Biochemist: A proline sits amid arginines and hydrophobic side chains at this site on a winged helix DNA-binding domain-containing protein from Actinomycetes.

The target sequence is: MKKAVKNYQTPHAERESENVAAAFDELIHSPNRLRICAALAAVAEIEFAELERSVGITTQLMSKQLKLLADAGYINMEKRPETIGRPRTWVSFTPAGRRAYSGHINALRAITGEM

The starting minibinder, 86 residues long, is: MSEEKLKELKKYVWAIIAYWVMSVMHPGKGGKKYYKILKKVVKEALKKFKISYDELYGYAKLWGGLDEETEKEIKKALKKIKKESQ

Predicted complex (target, then binder):
């Protein structure tokens, strides 16, 4: 199976994520887009159907959310040929998308941690 | 409630929705950490803005951009948090 490689980040990658400047991101803040980002943060890449299952929304709605994220430059979507069946789409964060998600999480921490 | 307080409450509502999402999307220790933060933020919002759980849910519906399924899930989550606080 070619979906996820690992369920955790290396210690170095975690430190880089913690050092991202806090920046509230309105595109990511949508509940469904936030669910997508949370799922993508846990993996290097994930196949579309598995991502859809993880987030729990319809195919049509998922495609719409992914297009918004892709148009912002936050995700890559790649169709890969299969030996059997139709090509499957694989989804992953771009570096900019992963950084934007981390910045958004850090902005939320500022709301709760500094009160 | 003043416009300034409503703007601030809106930020709390946004944070509550986001922490709930992260609590359900991250397995194991990650999800439990976010759930703990969620409970803290909910408690702070109720106290700071002097609102009930039902009112907080109402603001989540008003400002959260939620679909019907997510509204039901958040309502269940807030009821669970309320029971745990009693």
């Amino acid at each position: 199976m070619k979906k996820a490689v690992k369920n955790y980040q290396t210690p170095h990658a975690e430190r880089e994520s913690e050092n991202v400047a806090a920046a509230f991101d309105e595109l990511i803040h949508s509940p469904n887009r936030l669910r997508i980002c949370a799922a993508l943060a846990a993996v290097a890449e994930i196949e579309f159907a598995e991502l859809e299952r993880s987030v729990g929304i319809t195919t049509q709605l998922m495609s719409k959310q992914l297009k918004l994220l892709a148009d912002a430059g936050y995700i890559n979507m790649e169709k890969r040929p299969e030996t059997i069946g139709r090509p499957r789409t694989w989804v992953s964060f771009t570096p900019a998308g992963r950084r934007a998600y981390s910045g958004h999480i850090n902005a939320l921490r500022a709301i709760t941690g500094e009160m | 409630m003043s416009e300034e307080k409503l703007k601030e409450l809106k930020k709390y509502v946004w944070a509550i929705i986001a922490y709930w999402v992260m609590s359900v999307m991250h397995p194991g220790k990650g999800g439990k950490k976010y759930y703990k933060i969620l409970k803290k933020v909910v408690k702070e919002a109720l106290k700071k803005f002097k609102i009930s759980y039902d009112e907080l849910y109402g603001y989540a519906k008003l400002w959260g951009g939620l679909d019907e399924e997510t509204e039901k899930e958040i309502k269940k989550a807030l009821k669970k948090i309320k029971k745990e606080s009693q």

Structural biologist: Every structure and binding effect we discuss is computed, not measured. Initially, the binder's first helix lies against target F24, H29, L34, R35 and the helical stretch from I105 to T112, while a binder loop meets that proline, P31.

Biochemist: What does the replacement V21P do in that first helix?

Structural biologist: It is predicted to bind far worse. Valine rests against target L34 and R35, whereas with proline no reliable pose emerges. Lacking a backbone NH, proline probably disrupts the helix.

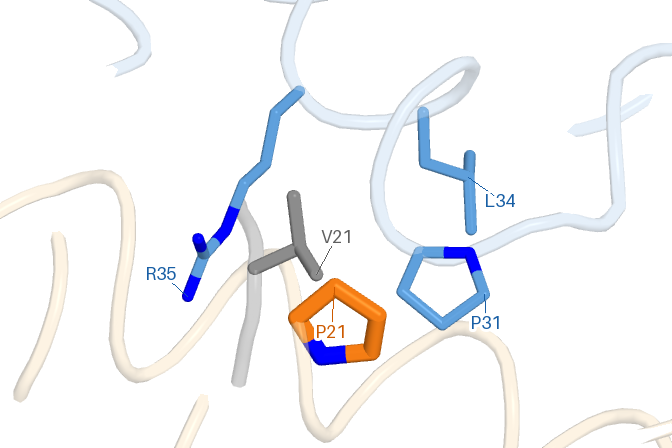
V21P is shown with the old side chain gray, the new one orange, and target P31, L34 and R35 blue. Here and below, any dashes link polar atoms that lie close in one sampled model; the text goes by what most predictions agree on, which may be fewer bonds.

Biochemist: And G65D, in the loop?

Structural biologist: This version is predicted to bind far better and becomes the best design so far. Glycine grazes target P31, and aspartate only brushes S30 and P31, which explains little. Elsewhere, binder T70 gains a hydrogen bond to target R35, so the benefit may be indirect.

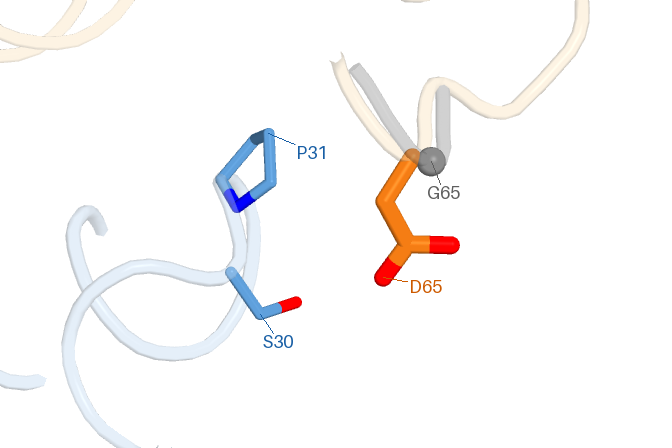
G65D appears beside target S30 and P31.

Biochemist: With D65 kept, how does M25T fare in the first helix?

Structural biologist: The design is predicted to bind worse. Methionine reaches target R35, A38, A39 and V55; threonine retains only A38, apparently too short to span that surface.

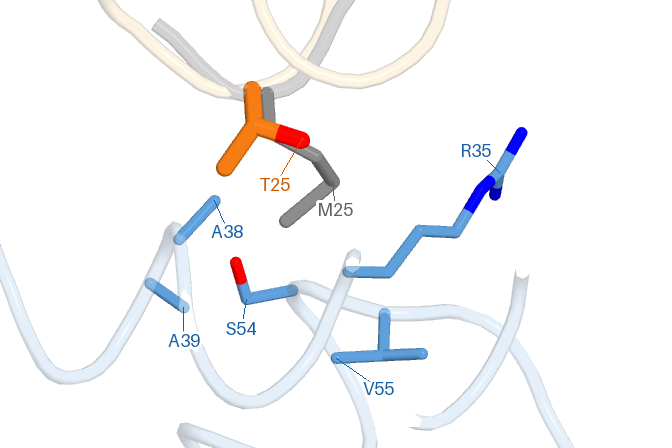
M25T is drawn with target R35, A38, A39 and V55.

Biochemist: What about V21H, back in the same helix?

Structural biologist: It is predicted to bind far worse than the best design so far. Valine's fit against target L34 and R35 gives way to an uncertain placement of the binder. With proline also unfavorable, this position seems to need something compact, hydrophobic and compatible with a helix.

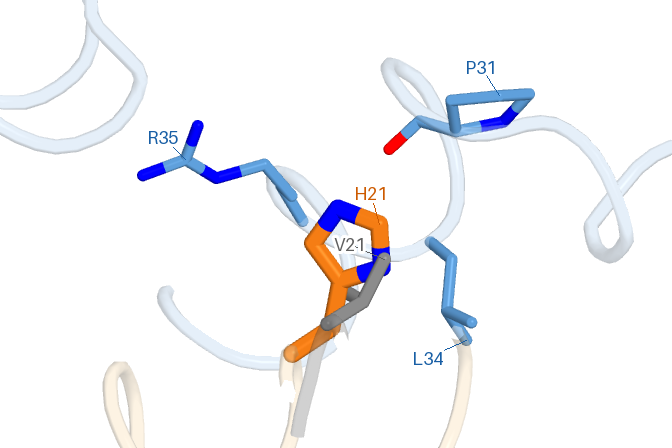
Target P31, L34 and R35 accompany V21H.

Biochemist: And A18V, one turn earlier?

Structural biologist: That too is predicted to bind far worse. Valine keeps alanine's contact with target L108 and adds L34, but binder M22 loses target I105, and binder T70 its hydrogen bond to R35. The branched side chain may wedge the surfaces apart.

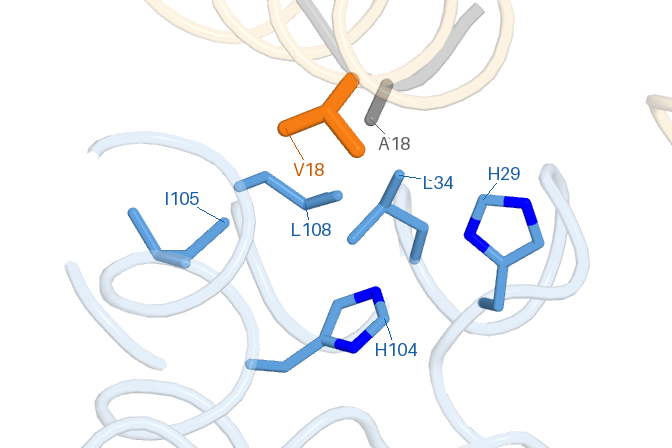
A18V is shown with target L34, I105 and L108.

Biochemist: What comes of the loop replacement L66F?

Structural biologist: With phenylalanine, the design is predicted to bind worse. Both side chains lie against target P31, but the hydrogen bond from binder T70 to target R35 disappears. Perhaps the ring displaces the neighboring helix.

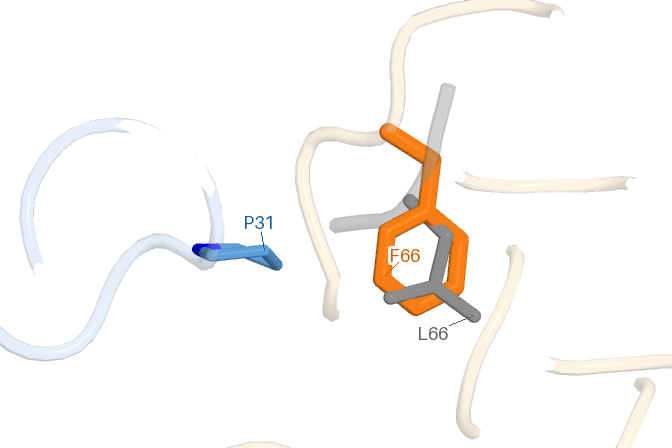
L66F appears next to target P31.

Biochemist: How about A15L, in the first helix?

Structural biologist: It is predicted to bind far worse. Alanine lightly touches target L108, I111 and T112. Leucine presses on I111, while binder V41 parts from target T112, suggesting there is little spare room.

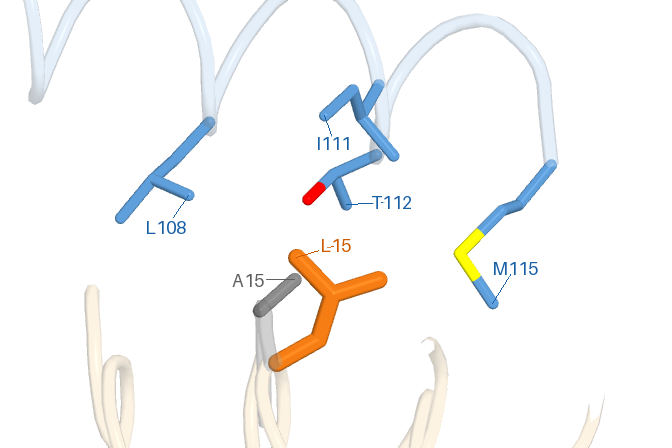
A15L is drawn with target L108, I111 and T112.

Biochemist: The next round changes the first and fourth helices together. What does W14F/T70D do?

Structural biologist: The pair is predicted to bind far better, and both replacements carry forward. Phenylalanine keeps tryptophan's contacts with target F24 and H29 and adds E26. Aspartate trades threonine's hydrogen bond for salt bridges to the positively charged target R35 and K2, and also meets P31.

The binder shifts: its K10 pairs with target E26, its K11 meets F24 and its Y12 meets I111. Meanwhile its W20 and V21 leave R35, and its M22 leaves I105. Better charge matching plausibly helps, but neither replacement can be credited alone.

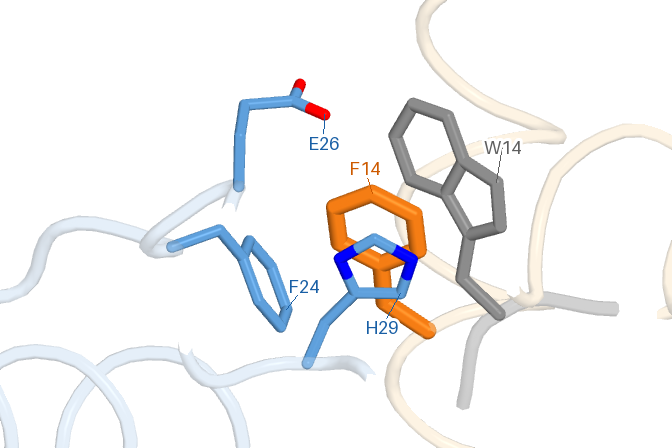
W14F is shown with target F24, E26 and H29.

Biochemist: On that background, what about K11H in the first helix?

Structural biologist: Predicted binding is about the same, so lysine stays. Either residue leans on target F24, suggesting that this contact doesn't require a full positive charge.

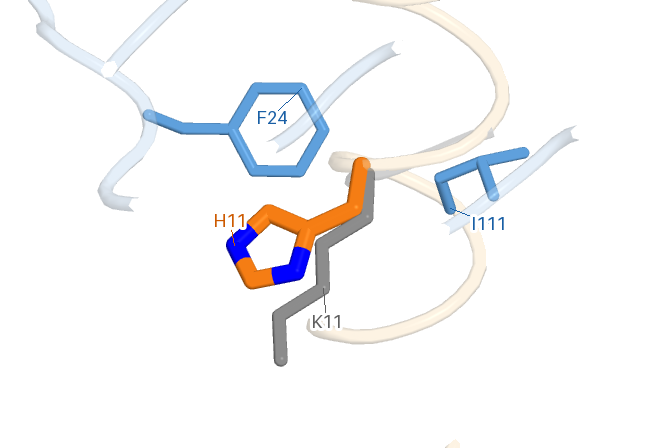
Target F24 and I111 are drawn with K11H.

Biochemist: And E69W, in the fourth helix?

Structural biologist: That design is predicted to bind far worse. Glutamate forms a salt bridge with target K2 and hydrogen-bonds to its backbone; tryptophan finds no lasting partner. Despite gains at target R35 and S30, binder K10 and F14 lose target E26, and binder K11 loses F24. Removing the charge may unsettle that whole edge.

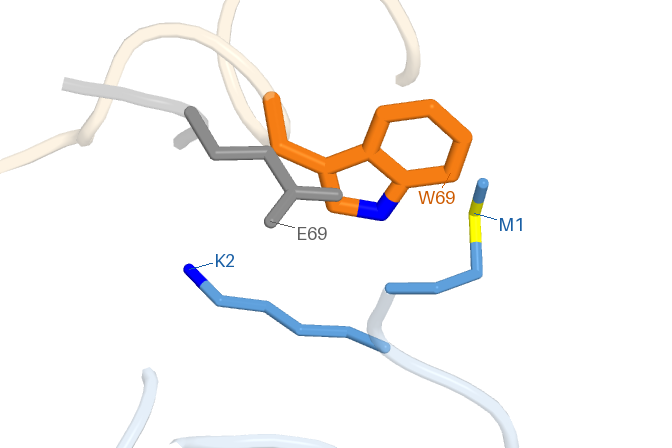
E69W appears with target M1 and K2.

Biochemist: Returning to the first helix, how does M25L compare?

Structural biologist: It is predicted to bind about as well, and methionine remains. Methionine now touches target V5, R35 and A38, while leucine only skims A38. The contacts don't explain why leucine is tolerated, though it is more hydrophobic and helix-friendly than threonine.

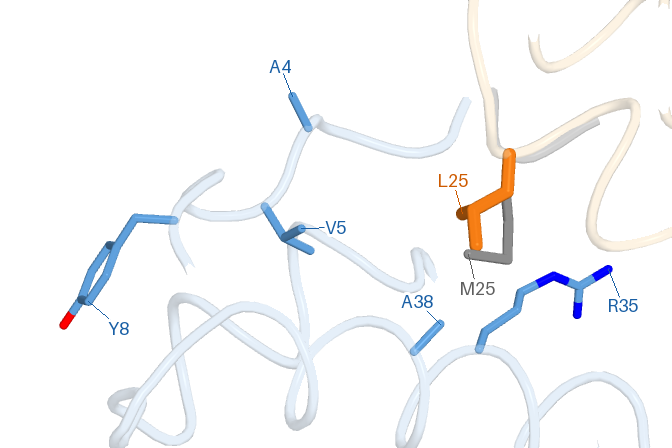
M25L is shown with target V5, R35 and A38.

Biochemist: What happens with F14K, in the same helix?

Structural biologist: The lysine version is predicted to bind worse. Phenylalanine lies against target F24, E26 and H29. Lysine forms a salt bridge with E26 and keeps H29, adding a backbone hydrogen bond, but gives up F24. The binder moves, regaining contacts at target R35 and I105 while its K10, K11 and A15 lose their partners. Aromatic packing seems worth more here than the new charge pair.

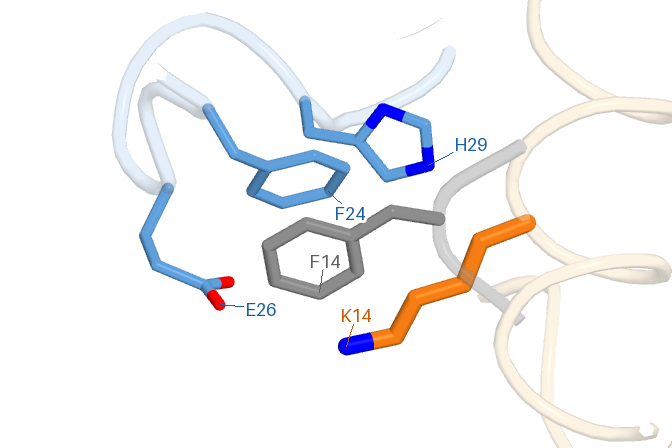
F14K is drawn beside target F24, E26 and H29.

Biochemist: And M22F, two turns along?

Structural biologist: This one is predicted to bind better, making it the best design so far. Methionine only grazes target L108, whereas phenylalanine settles against L34 and I105. The rigid ring probably fills this hydrophobic patch more completely.

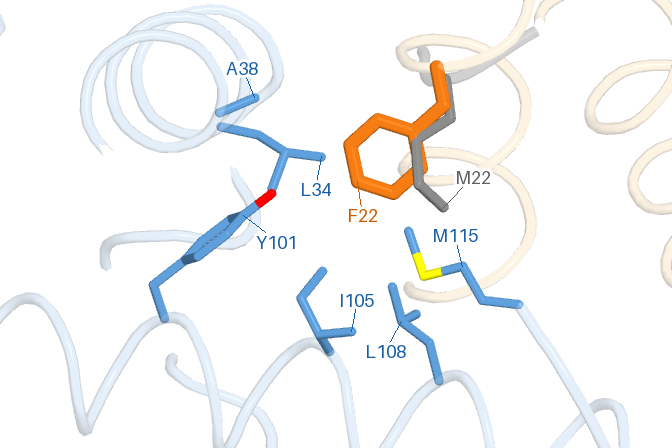
M22F appears with target L34, I105 and L108.

Biochemist: What does the round with F22N/K40Q give, across the first and second helices?

Structural biologist: The result is predicted to bind far worse. Asparagine holds no stable contact where the ring meets target L34 and I105. Position 40 merely exchanges a glancing touch on target T112 for one on M115. Binder Y19, M25 and D65 also lose packing against target L108, R35 and S30, respectively. Losing the ring is a plausible cause, but the replacements aren't separated.

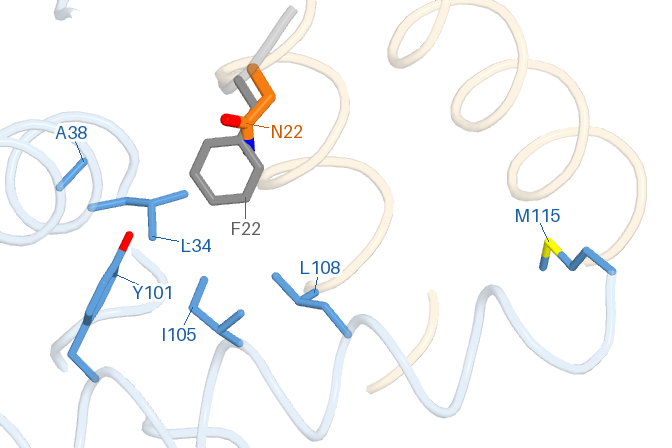
F22N is shown with target L34, I105 and L108.

Biochemist: How about A15E/D65L, in the first helix and the loop?

Structural biologist: This combination is predicted to bind far worse. Glutamate keeps alanine's contact with target I111 and adds T112, hydrogen-bonding to its backbone. By now, binder D65 has a backbone hydrogen bond with target S30 and a salt bridge to R33; leucine keeps only the packing against S30. Contacts with target F24 and E26 also drop away. Crowding at 15, lost polar bonds at 65, or both could be responsible.

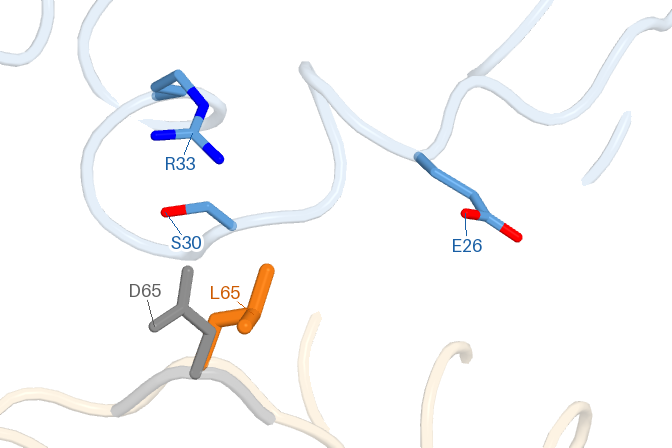
D65L is drawn with target E26, S30 and R33, with the old binder overlaid on the new pose.

Biochemist: And K10E, in the first helix?

Structural biologist: Reversing that charge gives a design predicted to bind worse. Lysine's salt bridge to target E26 vanishes, and glutamate, presumably repelled, finds no consistent partner. Binder K11, F14 and I17 lose target F24, E26 and P31, respectively, and new contacts with I111, R35 and T112 apparently don't compensate.

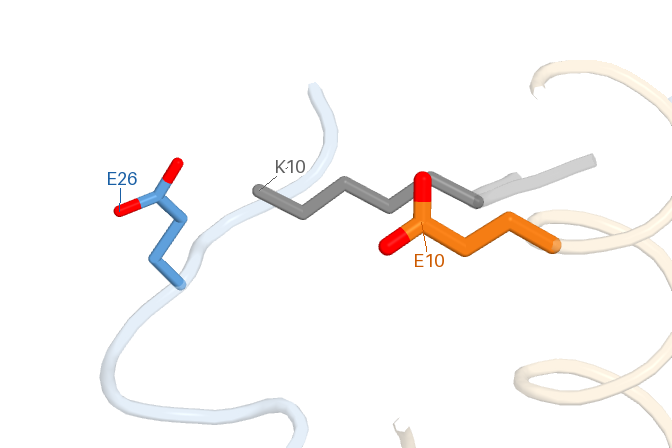
K10E appears with target E26.

Biochemist: Which design is best overall?

Structural biologist: The one carrying W14F/M22F/G65D/T70D. It is predicted to bind far better than the starting design, with a confidently modelled interface.

Its sequence is: MSEEKLKELKKYVFAIIAYWVFSVMHPGKGGKKYYKILKKVVKEALKKFKISYDELYGYAKLWGDLDEEDEKEIKKALKKIKKESQ

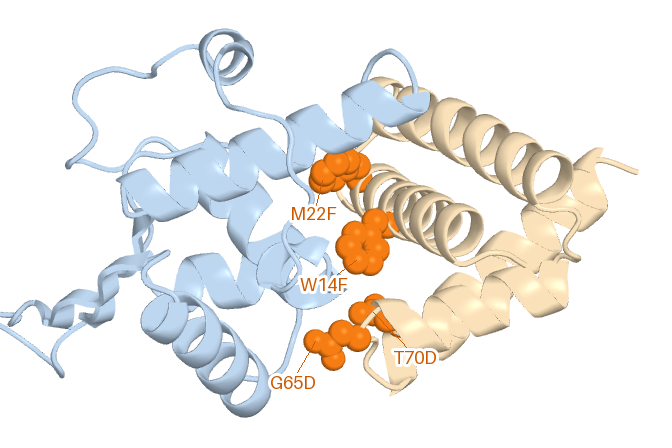
The whole complex shows the target in pale blue, the binder in pale orange, and the W14F/M22F/G65D/T70D side chains as orange spheres.

Biochemist: So what does this target want from a binder?

Structural biologist: The predictions favor a closely fitted hydrophobic helix face. That means phenylalanine at 14 against target F24 and H29, another at 22 against L34 and I105, and small alanines at 15 and 18 facing I111 and L108. Valine suits 21, and methionine or leucine suits 25, while leucine at 66 covers target P31.

Around that face, they favor complementary charges: binder K10 for target E26, binder D65 and D70 for target R33 and R35, and glutamate retained at 69. They disfavor extra bulk at 15, 18 or 66, proline or histidine at 21, lysine at 14, threonine at 25, and removing or reversing those bordering charges. An added contact is no sure gain when others are lost to accommodate it.